Engineer: The target is an N-acetylmuramoyl-L-alanine amidase domain-containing protein from Bacteroidota.

Target sequence: MTQQGKFILFTLDEFASWLDNLILHRKISLIQNHHTFLPDYKAFNKRKTDKYFSWLVSMEAAHRERGFSEIAQNVTTFPDGMLAICRNFETVPAGIKGANANGICMEHLGNFDLEKDAMTEAHQHTIVTINGLLCNKFKLGINTNSIVYHHWYDLNTGKLVAEGTGTTKTCPGTNFFGGNTKQACQQNFLPLVKEALIAV

Starting nanobody, numbered sequentially along the chain: DVQLQASGGGSVQAGGSLRLSCVASQNITDTNLMGWYRQVPGSQRERVALIHQTVKLYAGSVEGRFTISRDNAKNSIYLQMNNLKPEDSAVYYCRARIGGAYWGQGTQVTVSS

Predicted starting complex, target first:
């Protein structure tokens, strides 16, 4: 693992060990899955050296420009399956209005709307595995109350909506594991996360 | 009960290829999560590949070399294993969620250097 300022870069195995040893005083009841939208895969790959930290610094700068005190998410995942700690896990993220107080916010670098980035196999593996690891660490069930998408929340009120509206985002992408609806999450994503937790 | 019959194992030199097959005794659909695991004696079973709906997941150690696929008409999944390495030697097990969770008996893969 490597570190630059607050940002700590991990392989998936290093993150699993770090998480296993984590002592967290903030109570966690849900984990959020987002895509960054920008940078997408093309933008990410244009930086040749130090691309992980370079992009994290750029995202934090953009978030500060919007009025955030620091980078909004607790975790960023990358196209090659690497991931980074961003906002400290003891600090409430700025991910979903109405779902931040007891949330861990994950931003999956890319644009996973239909016909945009094709999520790599390494990225899929990391996303599924860390959702399982986080649910296991915080004793969360594998369901849509514990694993949530930004698309399900009204941007203005912070309340859950039955279906996407003109006041919701597509996040984590209209093709994120085949869809961004609650039903798509239940049918497509949650079974993969449950399988990731099987002790063999 | 569902039975899963794995086949296609064997001995191959490093750099070679093998194709594993697993046939389910009941009809399968895309909503049935299926996959391949492997085990070296004295170790835990390791997840190798999963297929569910349109999503395919791979262990990092096999990414780019192995491909999982499904043929529902034949009640089967497959694992195409290319560029095999000695560390890929193991018993490979088929797994499926079809109402319940099931394991196949396994098929031996041996990769010599």
């Amino acid at each position: 693992m490597t570190q630059q300022g607050k940002f700590i870069l991990f392989t998936l195995d290093e993150f699993a060990s770090w998480l296993d040893n984590l002592i967290l005083h903030r109570k966690i009841s849900l984990i959020q899955n987002h895509h960054t939208f920008l940078p997408d895969y093309k933008a990410f790959n244009k930086r040749k050296t130090d691309k992980y930290f370079s992009w994290l610094v750029s995202m934090e700068a953009a978030h500060r420009e919007r009025g955030f005190s620091e980078i909004a998410q607790n975790v960023t995942t990358f196209p090659d399956g690497m991931l980074a700690i961003c906002r400290n896990f003891e600090t409430v993220p700025a991910g979903i209005k109405g779902a931040n107080a007891n949330g861990i916010c994950m931003e999956h670098l890319g644009n996973f709307d239909l016909e945009k980035d094709a999520m790599t196999e390494a990225h899929q593996h990391t996303i599924v595995t860390i959702n399982g690891l986080l649910c296991n660490k915080f004793k969360l069930g594998i369901n849509t109350n514990s694993i949530v998408y930004h698309h399900w929340y009204d941007l203005n009120t912070g309340k859950l909506v039955a279906e996407g509206t003109g006041t919701t985002k597509t996040c984590p992408g209209t093709n994120f594991f085949g869809g961004n609806t609650k039903q798509a999450c239940q049918q497509n994503f949650l079974p993969l996360v449950k399988e990731a937790l099987i002790a063999v | 009960d569902v039975q899963l019959q794995a086949s296609g194992g064997g001995s191959v030199q490093a750099g070679g290829s093998l194709r594993l097959s697993c046939v389910a005794s009941q009809n399968i659909t895309d909503t049935n999560l299926m996959g391949w695991y492997r085990q070296v004696p004295g170790s835990q079973r390791e997840r190798v590949a999963l297929i569910h709906q349109t999503v395919k997941l791979y262990a990092g150690s096999v990414e780019g070399r192995f491909t999982i696929s499904r043929d529902n008409a034949k009640n089967s999944i497959y694992l195409q294993m290319n560029n095999l390495k000695p560390e890929d030697s193991a018993v490979y097990y088929c797994r499926a969620r079809i109402g319940g969770a099931y394991w196949g008996q396994g098929t031996q893969v041996t990769v010599s250097s």

Analyst: Every structure and effect here is predicted, and none rests on measured binding.

Engineer: Does L50G in the nanobody impair binding to the target?

Analyst: Yes, predicted binding is severely impaired. L50, in the binder's CDR2, rests against the target's helical residue E195. With glycine there, the nanobody has no reliable placement on the target. Removing the side chain probably leaves a gap and loosens the backbone. The starting design remains the incumbent.

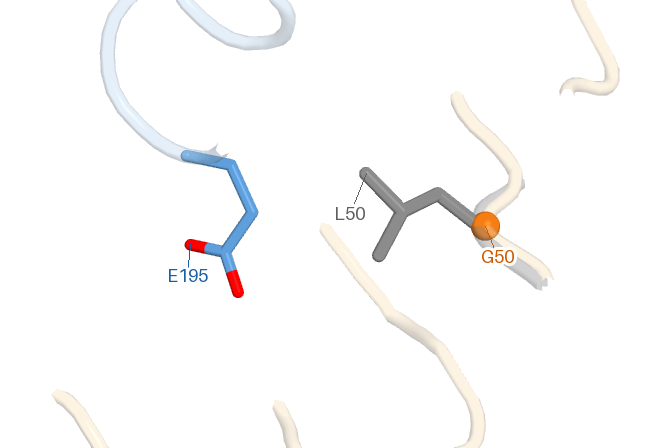
L50G near target E195, laid onto the incumbent's pose, with the old side chain gray, the new residue orange and the target blue. In every panel, a dashed line is a polar contact in that particular model; the discussion ignores those that don't recur across predictions.

Engineer: Is the L57D variant a weaker or stronger partner for the target?

Analyst: Much weaker, by prediction. L57 in CDR2 lies against target Q124 and V128, and the aspartate variant finds no convincing pose. A short, charged side chain is costly to shield from water, which may explain why it cannot replace leucine here.

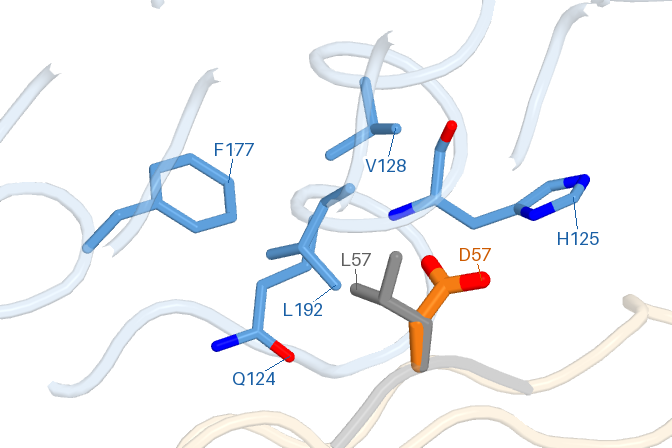
L57D laid onto the incumbent's pose, with target Q124, V128, F177 and L192.

Engineer: Would R95V be preferred over the incumbent for engaging the target?

Analyst: No, the incumbent is predicted to bind far better. R95 in CDR3 lies along target E195 and forms a salt bridge with it. Valine has neither the reach nor the charge for that pairing, a likely reason the variant's placement becomes uncertain.

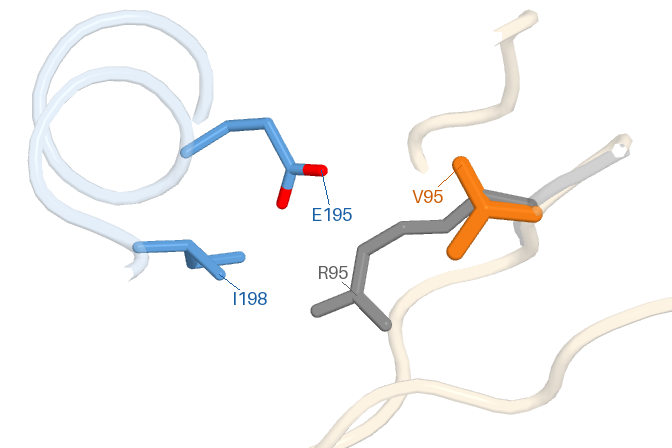
R95V overlaid on the incumbent's pose, beside target E195 and I198.

Engineer: Does H52M impair binding?

Analyst: Yes, the expected loss is large. H52 in CDR2 hydrogen bonds to the backbone of target Q187 and contacts N188, P191 and L192. With methionine, no dependable complex emerges. Methionine offers bulk but is a poor hydrogen-bonding partner, so this position may need a polar group.

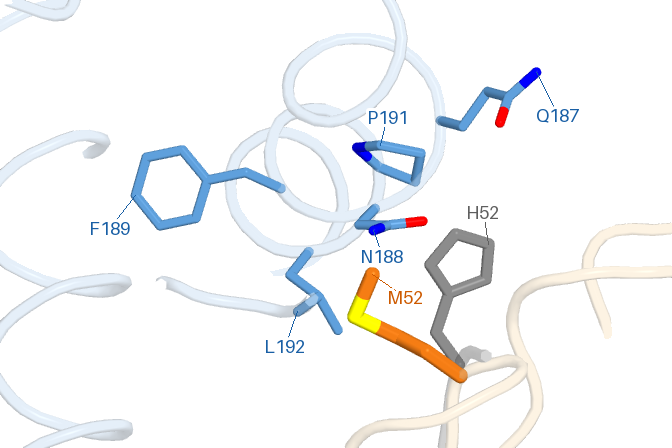
H52M laid onto the incumbent's pose, among target Q187, N188, P191 and L192.

Engineer: Is L33R+L50N a weaker or stronger partner?

Analyst: Far weaker, the prediction suggests. L33 in CDR1 sits against target P191, L192 and E195, and binder L50 also meets E195. The variant cannot be placed with confidence. Both substitutions put polar groups where leucines provided nonpolar packing, a plausible cost, though their effects cannot be separated.

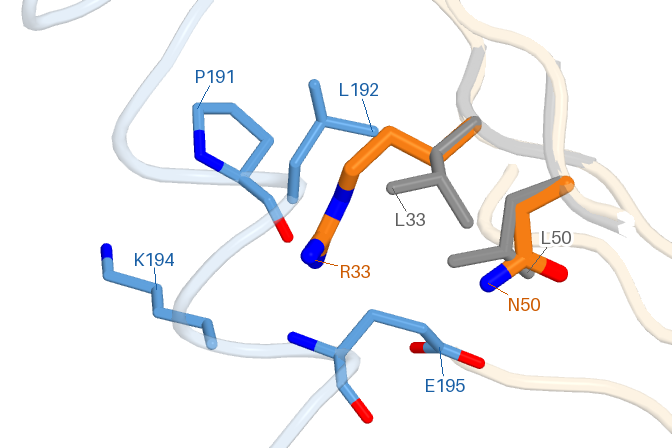
L33R+L50N overlaid on the incumbent's pose, with target P191, L192, K194 and E195.

Engineer: Would V55I be preferred over the incumbent?

Analyst: Yes, it is predicted to bind better. V55 in CDR2 nestles against target F177 and L192, and isoleucine keeps the same partners. The contacts alone therefore do not explain the gain, but an extra carbon on a similarly branched side chain may fill this hydrophobic patch more fully. V55I is carried forward in the new incumbent.

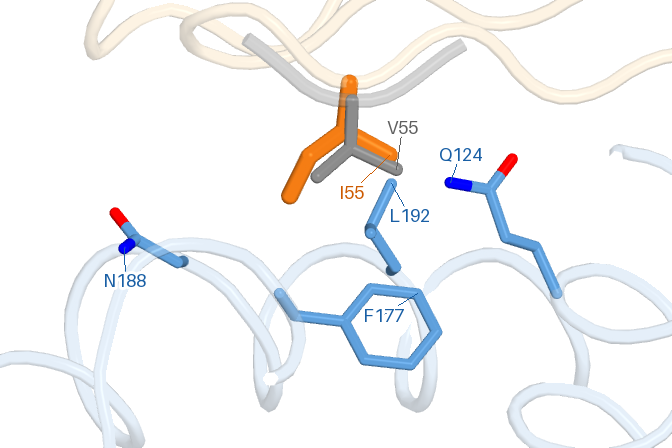
V55I with target Q124, F177, N188 and L192.

Engineer: Does H52T+K56A impair binding?

Analyst: No, it greatly improves predicted binding. Both positions are in CDR2. H52 bonded to the backbone of target Q187, whereas T52 hydrogen bonds to N188 and stays against N188 and L192. Binder K56 only grazed target Q124, and A56 makes no lasting contact.

Other binder residues change their contacts too. T54 gains hydrogen bonding to target N188, including through backbone, and N32 now meets target P191. Framework Q44 and R45 leave target V200, and R47 leaves target A196. The smaller threonine may let CDR2 settle around N188, but neither substitution can be credited alone. Both join V55I in the incumbent.

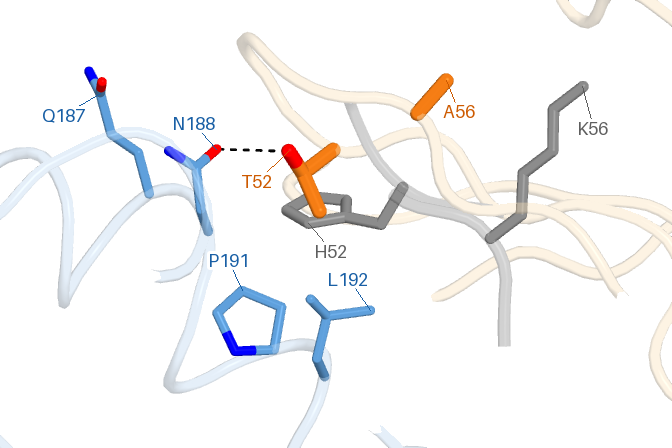
H52T+K56A with target Q187, N188, P191 and L192.

Engineer: Is L50V a weaker or stronger partner than this incumbent?

Analyst: Much weaker, as modelled. Binder L50 now rests on target L192, which the shorter valine scarcely reaches. Binder T52 also loses its contact with L192, and T54 loses its backbone hydrogen bond to target N188. Leucine's length seems to support the neighbouring CDR2 contacts as well as its own, and L50 stays.

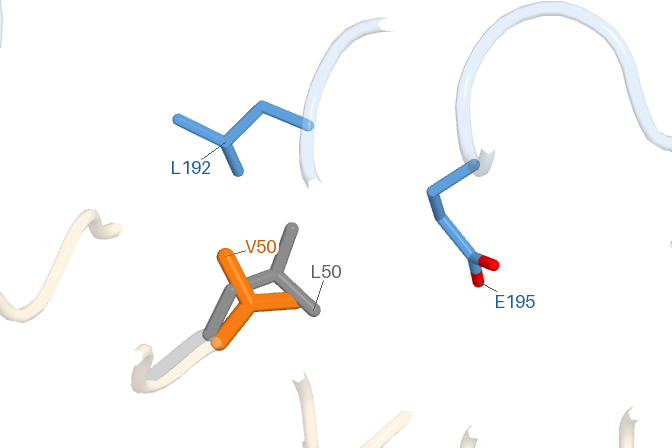
L50V beside target L192 and E195.

Engineer: Would T54D+R97N be preferred over the incumbent?

Analyst: No, the incumbent is expected to bind far better. Its T54 hydrogen bonds to target N188, and R97 in CDR3 forms a salt bridge with target E195. The variant has no trustworthy pose. Aspartate may upset the bonding around N188 while asparagine removes a charge pair, and either could contribute.

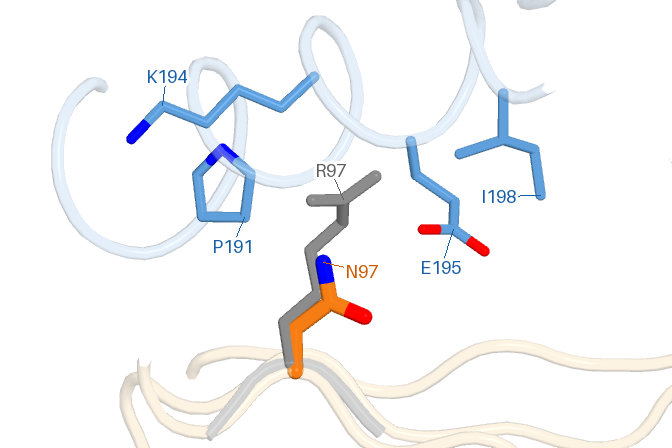
R97N from this pair, laid onto the incumbent's pose near target P191, K194, E195 and I198.

Engineer: Does Q53N+R97N impair binding?

Analyst: Yes, computed binding is impaired. Q53 in CDR2 leans on target Q187, which the shorter asparagine only brushes. Binder N97 still reaches target E195, with a hydrogen bond replacing the salt bridge. The loss is milder than with T54D+R97N, which suggests that T54D is harder to accommodate than Q53N.

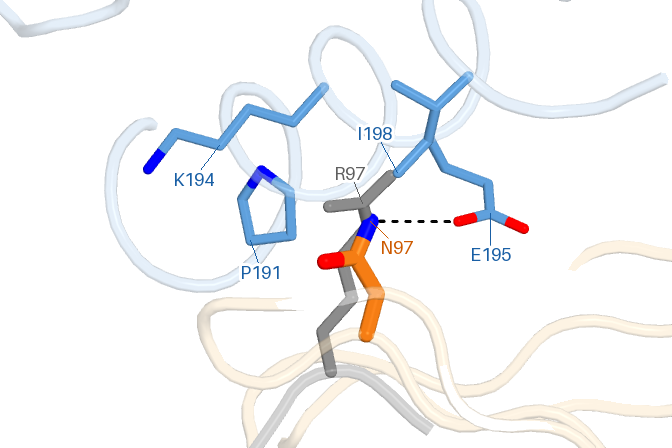
R97N in the Q53N+R97N variant, with target P191, K194, E195 and I198.

Engineer: Is L33F+I55M a weaker or stronger partner?

Analyst: Far weaker, according to the prediction. In the incumbent, L33 fits against target P191, L192 and E195, and I55 against target F177 and N188. The variant settles into no clear binding arrangement. Both replacements are hydrophobic, so shape probably matters: the ring may crowd the helix, or flexible methionine may fit less snugly than isoleucine.

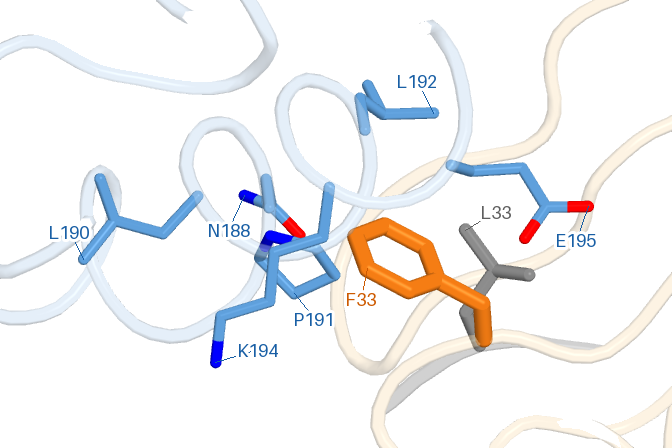
L33F overlaid on the incumbent's pose, among target N188, P191, L192 and E195.

Engineer: Would R97K be preferred over the incumbent?

Analyst: No, the incumbent's predicted binding is far better. Binder R97 forms a salt bridge with target E195, while lysine only skims E195 and I198. Positive charge alone is apparently insufficient. Arginine's longer reach and broad hydrogen-bonding tip may be what secure the pairing.

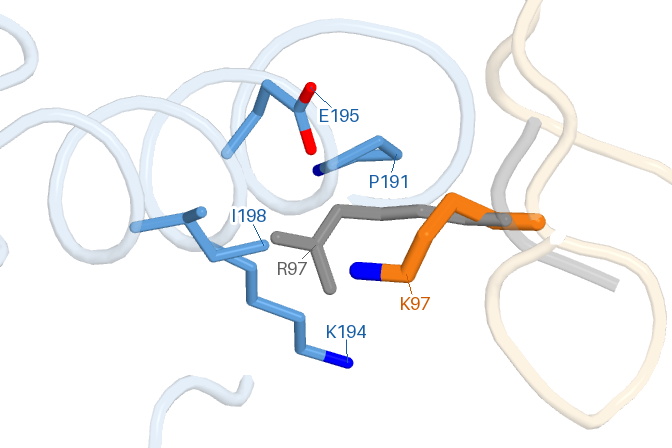
R97K with target P191, K194, E195 and I198.

Engineer: Does I55H+R97N impair binding?

Analyst: Yes, modelled binding falls sharply. The substitutions replace the isoleucine lying on target F177 and N188 and an arginine paired with target E195, and the resulting pose is too uncertain to read. R97N cost less alongside Q53N, so a polar ring at binder position 55 may add to the damage, though it is not tested alone.

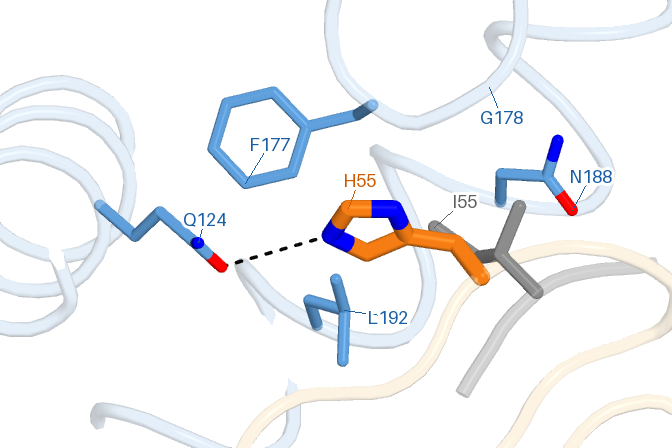
I55H with target Q124, F177, G178, N188 and L192.

Engineer: Is I55T+R97Q a weaker or stronger partner?

Analyst: It is predicted to be much weaker. Where binder I55 sat against target F177 and N188, threonine makes only glancing contact with them and G178. Binder Q97 hydrogen bonds to target E195 and the backbone of P191, but the salt bridge is gone. These neutral bonds seem unable to offset the combined loss of packing and charge.

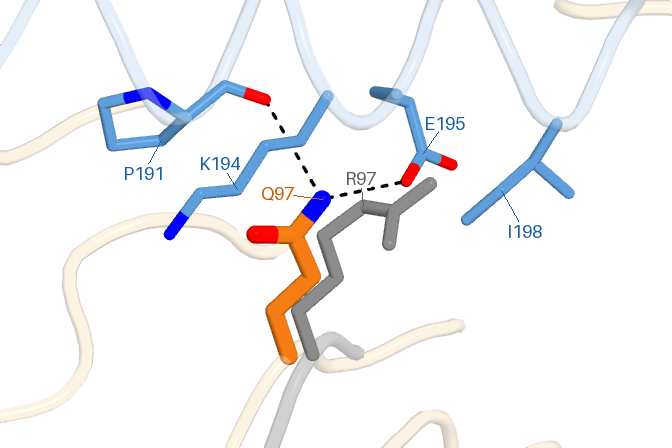
R97Q with target P191, K194, E195 and I198.

Engineer: Would R95Y be preferred over the incumbent?

Analyst: No, the incumbent is expected to bind better. Tyrosine preserves the packing of binder R95 against target E195 but trades the salt bridge for a hydrogen bond. Unlike valine in the starting design, it still gives a defined pose. Length and a polar tip may do part of arginine's job, with charge supplying more.

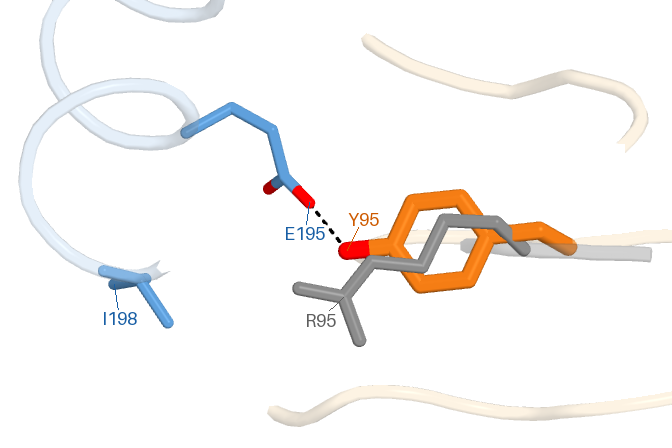
R95Y beside target E195 and I198.

Engineer: Which design is best overall?

Analyst: The one carrying H52T+V55I+K56A. It is predicted to bind far better than the starting nanobody, and its interface is modelled with confidence.

Final sequence: DVQLQASGGGSVQAGGSLRLSCVASQNITDTNLMGWYRQVPGSQRERVALITQTIALYAGSVEGRFTISRDNAKNSIYLQMNNLKPEDSAVYYCRARIGGAYWGQGTQVTVSS

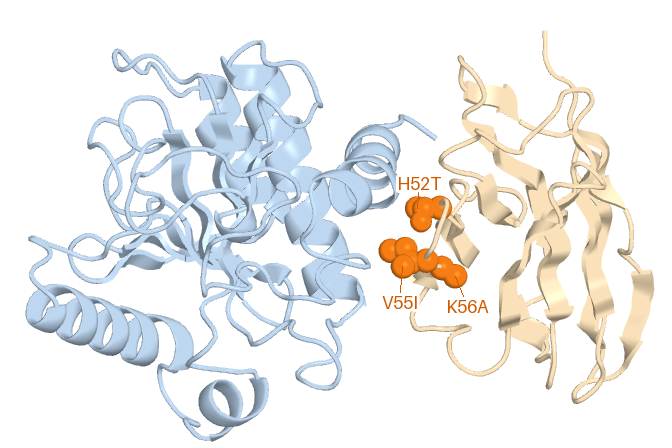
The final complex, with the target pale blue, the binder pale orange and the side chains changed by H52T+V55I+K56A as orange spheres.

Engineer: What does this target want from a binder?

Analyst: The predictions favor well-fitted aliphatic side chains over target F177, P191 and L192. That means leucine at binder positions 33, 50 and 57, and isoleucine at 55. Beside that patch, they favor small hydrogen-bonding side chains facing target N188, supplied by binder T52 and T54, with Q53 against target Q187. The benefit of T52 is seen only together with A56.

At target E195, they favor arginine at both binder positions 95 and 97. In the framework, Y37 hydrogen bonds to that same glutamate, R47 forms a salt bridge with target E121, and W103 rests on target V200, though no trial tests these positions.

The predictions argue against shortening L50, putting aspartate at 57 or methionine at 52, and replacing either CDR3 arginine, even with lysine at 97. Polar or differently shaped side chains at 33 and 55, and aspartate at 54, also look unfavorable, although that evidence comes only from paired substitutions.